# Designing an antibody Fv against a Lactobacillales regulator

The target is a putative transcriptional regulator from Lactobacillales.

Target sequence: MFPERLKSLRLEANLTQKQVAEKLNMSQPAYQSWESGKRKPGEETLNKFANFFSVSIDYLLGKTDNRKSDEINLSEFEILYRKTSKNLTEQQKKDLEEVLKEVLIERQKLIEEKKKTGWN

Starting Fv, with its heavy (HC) and light (LC) chains each numbered sequentially: VH: QVQLVQSGAEVKKPGSSVKVSCKASGYLPRLYLISWVRQAPGQGLEWIGGIIYYFENPNYNAKFQGRVTITVDKSTTTAYMELSSLRSEDTAVYFCARTNNETPYSGMDVWGQGTTVTVSS VL: DIQMTQSPSSLSASVGDRVTITCKASQSVRDDLAWYQQKPGKAPKFLIYAAFYRASGVPDRFSGSGSGTDFTLTISSLQPEDFATYFCQQYYSDPFTFGQGTKLEIK

Predicted complex (target, then binder):
Amino acid sequence: MFPERLKSLRLEANLTQKQVAEKLNMSQPAYQSWESGKRKPGEETLNKFANFFSVSIDYLLGKTDNRKSDEINLSEFEILYRKTSKNLTEQQKKDLEEVLKEVLIERQKLIEEKKKTGWN
Amino acid sequence: QVQLVQSGAEVKKPGSSVKVSCKASGYLPRLYLISWVRQAPGQGLEWIGGIIYYFENPNYNAKFQGRVTITVDKSTTTAYMELSSLRSEDTAVYFCARTNNETPYSGMDVWGQGTTVTVSS
Amino acid sequence: DIQMTQSPSSLSASVGDRVTITCKASQSVRDDLAWYQQKPGKAPKFLIYAAFYRASGVPDRFSGSGSGTDFTLTISSLQPEDFATYFCQQYYSDPFTFGQGTKLEIK
């Protein structure tokens, strides 16, 4: 999963292996070794790729199909929770948290679909 | 294509109550807020309160505390605002408006046509 | 309560003019600010949200800027249909509050 996902992310960005290597301050053969599966990435390497391609480590490792789904945007969550939690019972606040997680996951899926299908 | 359609104009005497309805003509997601906003003649806009559709739990501007009740009927997608102990100062156009609380970047994006309430003896 | 103060209260301008309306909050509302346009006898029309995003269908001559306490609505080249009253509104905390309005009249 990791080598295949890494390659897919690079191709989506319209970058060569050399270009990615240069942007990440590594040699092109070192980068190629990750994409070919000859080397397993450590935590530092995973963080570099996750940050560069704006995806989660779990996505890179194949633990999820959602590129950012395990990291709900906490600032958006806090904004929406503050707007909606007033005068709720404790049980309603728990329900609200689940609804907000669903809403933010759905919002993220729509944003990613829009990137894939068109820009207007 | 959501529209908010309000009930018709009302003429009321001081001390009485008025109940205004606001029907949504389309789908309302769970966290949408229906707000009530009034505008006295020649004056600005004043938020009265609002209700989140899913929870049916209203929040009020303290200025109207004890005189306002906001409710919703989910089966008809209709919100209601009842204002009691009416005074001449309550003469205004009353609007309902929705806010999309399913995005952090929101305002009152759809407004009803307004309901004129005249309080006179 | 967060008070919203608009300047000016009224303004006379000609078609083609660049118009600037300001809005000041009594405490930070971050980016939770909207602008509305209202014509006589009509409901307010949603113009700007999050201080600078245009609502659907709003012409690009309308722009919003600012954050925190100081906000601006700019109309880059005034059109005949832009003569109206403009309101800012904070939606950061309850009660939601509006500026007193800025009436834009034809000169």

All structures and binding effects here are computed estimates that await experimental confirmation.

## 1. HC L31Y and LC Y92Q

We need a binder at least as good as the starting design. Does a candidate with HC L31Y and LC Y92Q clear that bar? No, it is predicted to fall far short.

HC Leu31, in CDR-H1, rests against the target's hydrophobic Leu96, Val99 and Leu100. LC Tyr92, in CDR-L3, lies against target Arg82 and forms a backbone hydrogen bond to it. Tyrosine may crowd the first site, and glutamine offers no ring at the second, but the candidate cannot be placed reliably enough to check.

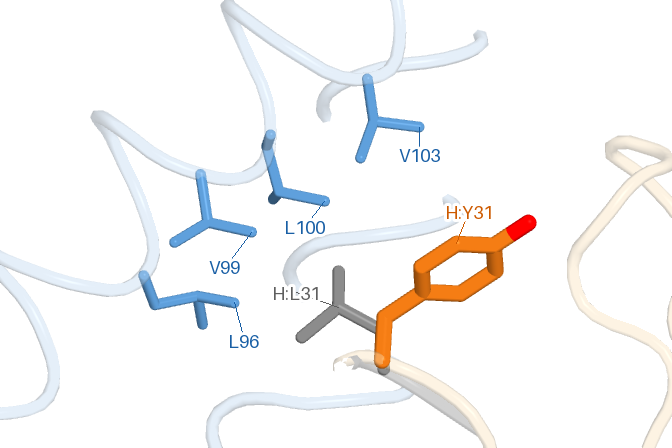
HC L31Y is overlaid on the earlier pose near target Leu96, Val99, Leu100 and Val103, with the old side chain gray, the new one orange and target residues blue. Dashes in these pictures mark polar contacts in a single prediction; the text counts only contacts that most of the models share.

## 2. HC F55I and N57A

With HC F55I and N57A, does the Fv hold its target more or less tightly than the starting design does? Less tightly, by the prediction.

In CDR-H2, HC Phe55 nestles among target Leu88, Gln92, Asp95 and Leu96, while HC Asn57 touches target Leu88 and hydrogen-bonds to the backbone of target Asn87. The new contacts are uncertain, though two smaller side chains plausibly cover less of this surface.

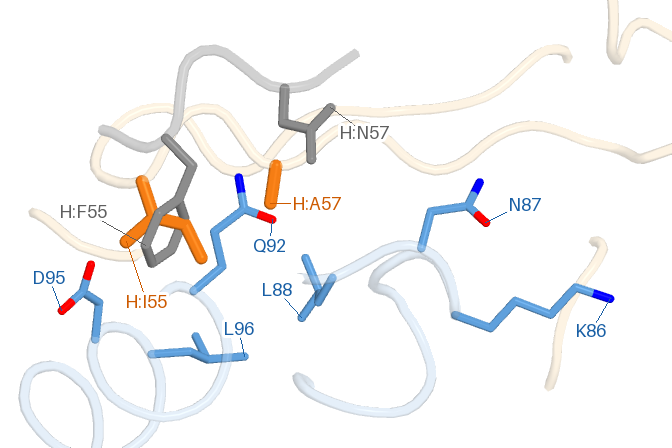
HC F55I and N57A are shown with target Lys86, Asn87, Leu88, Gln92, Asp95 and Leu96.

## 3. HC N101S and LC Y92Q

Do HC N101S and LC Y92Q leave binding intact? No, they impair predicted binding.

HC Asn101, in CDR-H3, sits against target Thr84, which a shorter serine might not reach. The LC Tyr92 ring is again removed from target Arg82. No dependable pose emerges, and since LC Y92Q has a partner edit both times, it remains only a suspect.

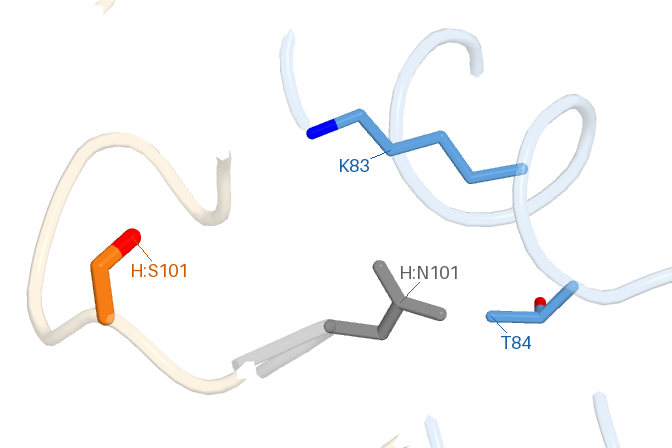
HC N101S is overlaid on the earlier pose beside target Lys83 and Thr84.

## 4. HC F55V and E102L

Does a candidate with HC F55V and E102L measure up to the working design, still our starting Fv? No, its computed binding is much weaker.

Valine replaces the broad HC Phe55 ring with a short branch. HC Glu102 lies against target Val103, so leucine might seem a natural partner, but any benefit is hidden in this pair. With no trustworthy structure, lost aromatic packing is just one possible explanation.

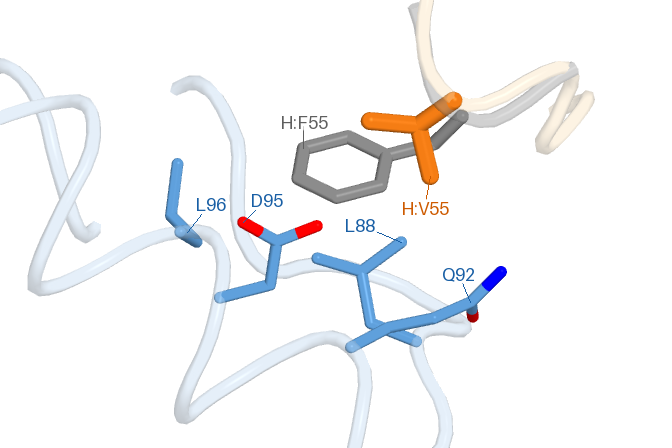
HC F55V is overlaid on the earlier pose among target Leu88, Gln92, Asp95 and Leu96.

## 5. HC N101Y and T103S

Is binding better or worse with HC N101Y and T103S? It is predicted to be better, and this becomes the working design.

Where HC Asn101 meets only target Thr84, tyrosine spreads across target Leu80, Lys83 and Thr84. A ring suits both leucine and the hydrocarbon stem of lysine. HC position 103 merely grazes the target before and after, so the tyrosine is the likelier contributor, though it is not tested alone. Target Lys83 also trades a hydrogen bond with HC Ser106 for a salt bridge with LC Asp32, and HC Leu31 slips off target Leu96.

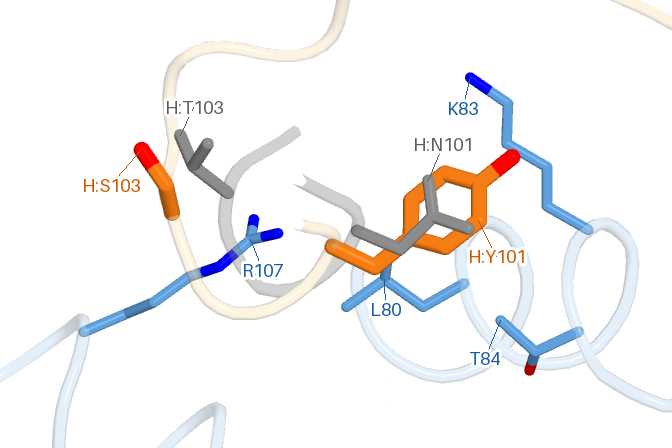
HC N101Y and T103S appear with target Leu80, Lys83, Thr84 and Arg107, the old binder overlaid on the new pose.

## 6. HC F55Y and S106N

Does binding survive HC F55Y and S106N? Yes, modelled binding improves, and both edits carry forward.

HC Tyr55 keeps phenylalanine's contacts and adds hydrogen bonds to target Asp95 and the backbone of target Leu96. A hydroxyl-bearing ring seems suited to this partly polar site. HC Asn106 brushes target Leu80 and Lys83, where serine has no lasting contact. The pose also moves: HC Leu31 regains target Leu96, while HC Tyr54 leaves target Asp95 and HC Tyr101 leaves target Leu80. We can credit only the pair.

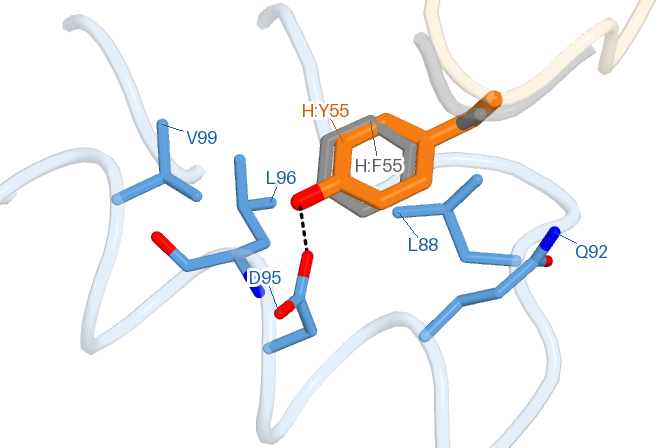
HC F55Y is shown with target Leu88, Gln92, Asp95, Leu96 and Val99.

## 7. HC R30N and S103R

Can a candidate with HC R30N and S103R match the working design? No, the prediction puts it far behind.

HC Arg30 leans on target Val99 and forms a salt bridge with target Glu102, which neutral asparagine cannot do. HC Ser103 only skims target Leu80, and arginine there might bring bulk and like charge near target Arg107. Both ideas are inferences, since the candidate's placement is unresolved.

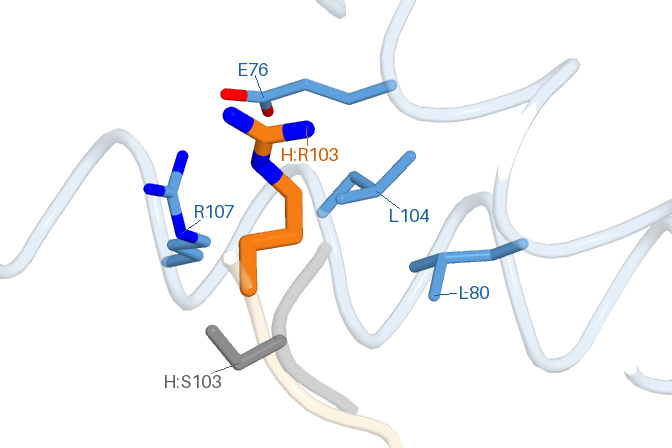
HC S103R is overlaid on the earlier pose near target Glu76, Leu80, Leu104 and Arg107.

## 8. HC Y55T and LC Y91R

Do HC Y55T and LC Y91R strengthen or weaken binding? They are predicted to weaken it sharply.

Of HC Tyr55's contacts, threonine retains only target Leu88. LC Arg91 gains a backbone hydrogen bond to target Lys83, which LC Tyr91 hardly reaches. Meanwhile the binder shifts, losing contacts that include the salt bridge from LC Asp32 to target Arg82. The new bond apparently cannot repay these losses.

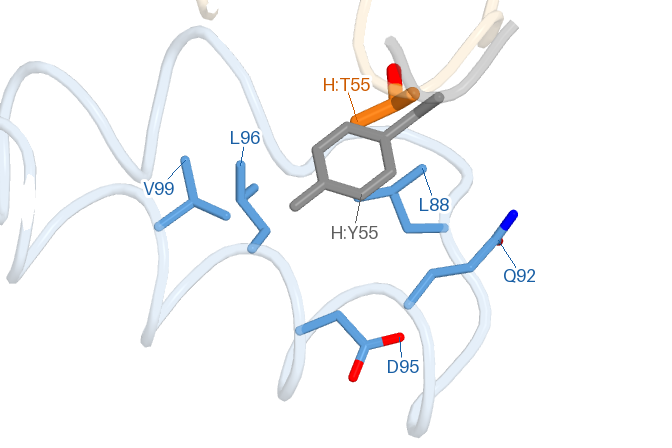
HC Y55T is shown with target Leu88, Gln92, Asp95, Leu96 and Val99.

## 9. HC Y55F and Y101L

Is binding preserved with HC Y55F and Y101L? No, computed binding drops steeply.

Phenylalanine lacks the hydroxyl available to target Asp95, and leucine lacks the flat face that HC Tyr101 lays on target Lys83 and Thr84. No reliable pose shows the consequences. Earlier working designs tolerate HC Phe55, which suggests that the leucine contributes to the drop.

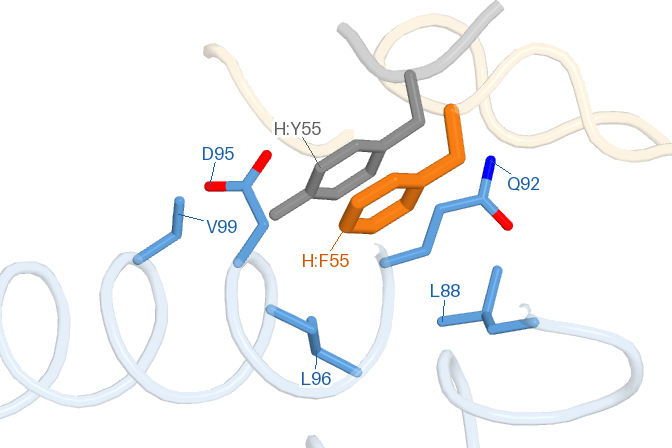
HC Y55F is shown with target Leu88, Gln92, Asp95, Leu96 and Val99.

## 10. HC R30K and N57D

Do HC R30K and N57D meet the working design's standard? No, predicted binding falls short.

HC Lys30 still touches target Val99 but loses the salt bridge to target Glu102, so arginine's reach or shape may matter beyond its charge. HC Asp57 keeps asparagine's contacts and adds hydrogen bonds to target Asn87 and the backbone of target Lys86. Yet the binder resettles, and HC Leu31 loses target Leu96 and Leu100. Local gains need not improve the whole interface.

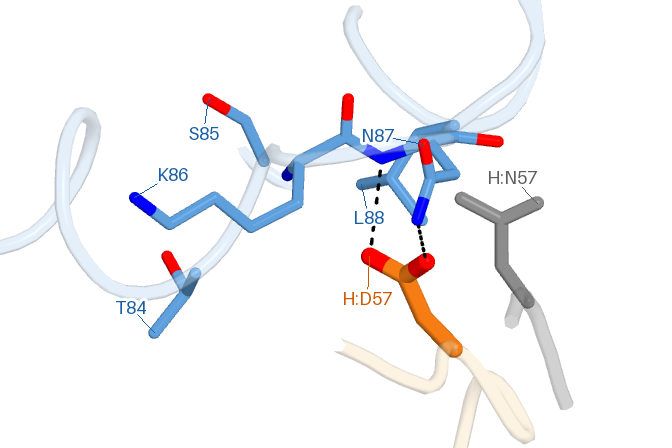
HC N57D is shown beside target Thr84, Ser85, Lys86, Asn87 and Leu88.

## 11. HC N59Y and E102F

Which way do HC N59Y and E102F move binding? It is expected to be far worse.

HC Asn59 hydrogen-bonds to target Asn87, and HC Glu102 rests on target Val103. Large rings may fit poorly at either site, but without a credible pose the contacts cannot settle the cause.

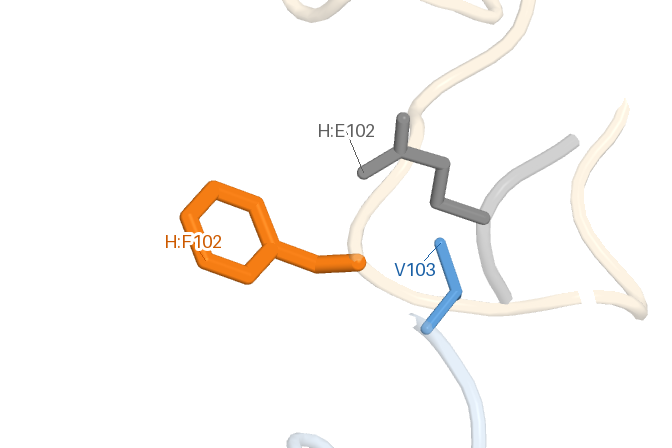
HC E102F is overlaid on the earlier pose beside target Val103.

## 12. HC Y53V and N57V

Does binding hold up under HC Y53V and N57V? Yes, it is predicted to improve, and both edits join the working design.

HC Val57 gives up asparagine's hydrogen bond but stays against target Asn87 and Leu88, so that bond appears dispensable. HC position 53 makes no persistent target contact with either side chain. Farther away, HC Tyr101 regains target Leu80, and HC Pro104 gains packing against target Ile79 and a backbone hydrogen bond to target Lys83. HC Leu31 loses target Leu96, and HC Tyr55 its backbone bond to target Gln92. CDR-H3 may be seated better, but the edited residues' own contacts do not explain the gain.

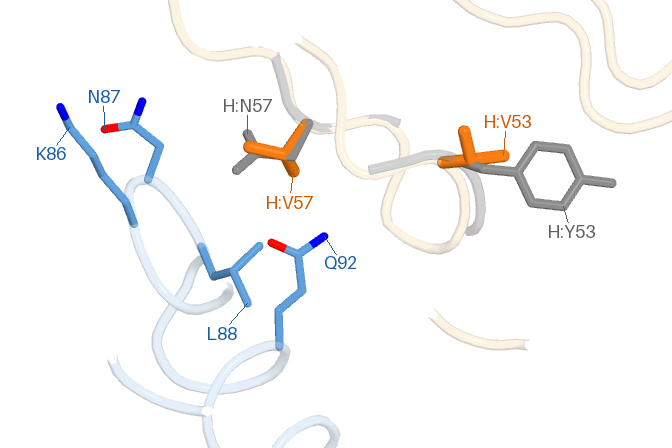
HC N57V and Y53V appear with target Lys86, Asn87, Leu88 and Gln92, the old binder overlaid on the new pose.

## 13. HC V57E and S103L

Is a candidate with HC V57E and S103L at least as good as the working design? No, its modelled binding is much poorer.

HC Glu57 keeps target Leu88 but loses target Asn87. HC Leu103 makes a backbone hydrogen bond to target Arg107, which serine only grazes. The altered pose adds contacts with target Leu96 and Trp119 but sacrifices packing against target Glu76, Lys83 and Leu100. These larger side chains may unseat the heavy-chain loops.

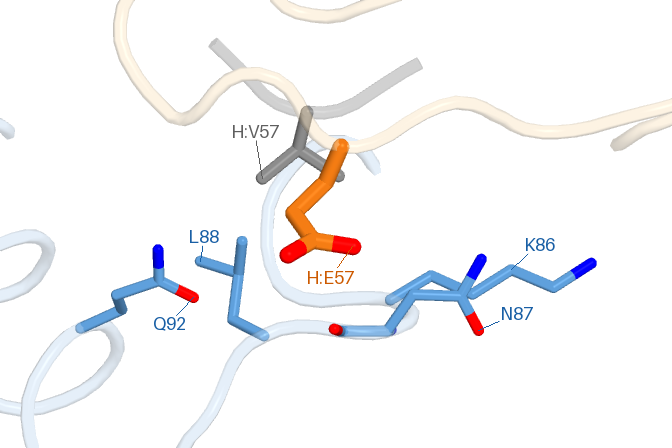
HC V57E is shown with target Lys86, Asn87, Leu88 and Gln92.

## 14. LC F52Y and D94V

Do LC F52Y and D94V help or hurt binding? They are predicted to hurt it greatly.

LC Phe52, in CDR-L2, touches target Lys23, and LC Asp94, in CDR-L3, forms a salt bridge with target Lys86. Tyrosine keeps the ring, whereas valine erases the charge. The salt bridge is therefore the likelier issue, although the edits are paired and the new pose is uncertain.

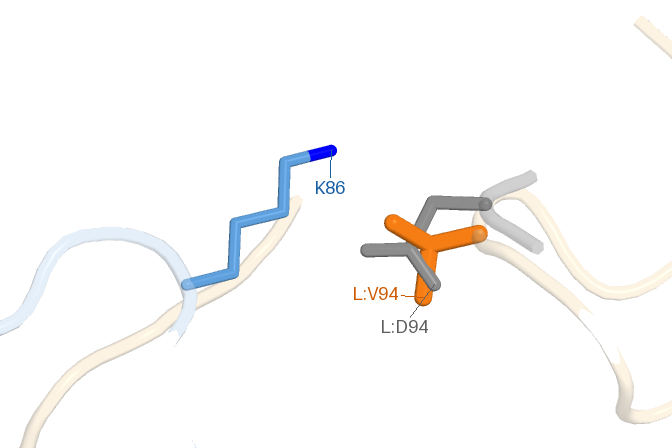
LC D94V is overlaid on the earlier pose beside target Lys86.

## What does this target want?

Candidate 12 is the best overall, carrying HC Y53V, F55Y, N57V, N101Y, T103S and S106N with an unchanged light chain. It is predicted to bind far better than the start, with moderate confidence in its interface.

Its sequence: VH: QVQLVQSGAEVKKPGSSVKVSCKASGYLPRLYLISWVRQAPGQGLEWIGGIIVYYEVPNYNAKFQGRVTITVDKSTTTAYMELSSLRSEDTAVYFCARTNYESPYNGMDVWGQGTTVTVSS VL: DIQMTQSPSSLSASVGDRVTITCKASQSVRDDLAWYQQKPGKAPKFLIYAAFYRASGVPDRFSGSGSGTDFTLTISSLQPEDFATYFCQQYYSDPFTFGQGTKLEIK

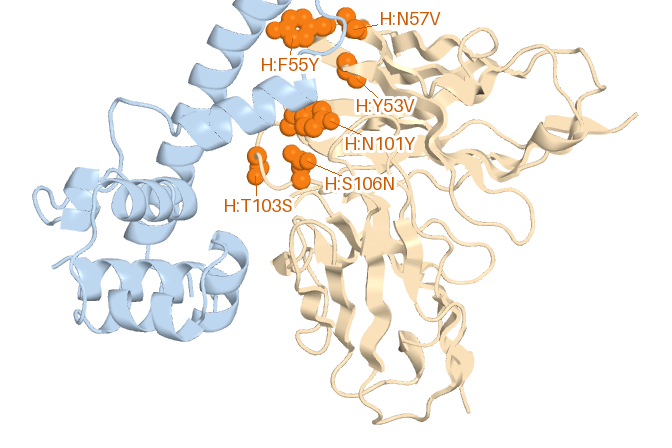
The whole final complex shows the target in pale blue, the binder in pale orange and side chains that differ from the start as orange spheres.

The predictions favor tyrosines at HC 55 and 101. The first combines packing and hydrogen bonds around target Leu88, Asp95 and Leu96, and the second covers target Leu80, Lys83 and Thr84. Nonpolar residues support them: HC Leu31 on target Val99 and Leu100, compact HC Val57 on the target's Asn87–Leu88 loop, and HC Pro104 around target Ile79.

They also favor complementary charges, with HC Arg30 facing target Glu102, LC Asp31 facing target Lys23, LC Asp32 facing target Arg82 and Lys83, and LC Asp94 facing target Lys86. HC Asn59 and LC Tyr92 look worth keeping.

Predicted binding suffers in candidates that remove the rings at HC 55, HC 101 or LC 92, replace HC Arg30 or LC Asp94, put an acid at HC 57, or add bulk at HC 31, 59, 102 or 103. Because every candidate pairs two edits, each preference for a single position remains an inference.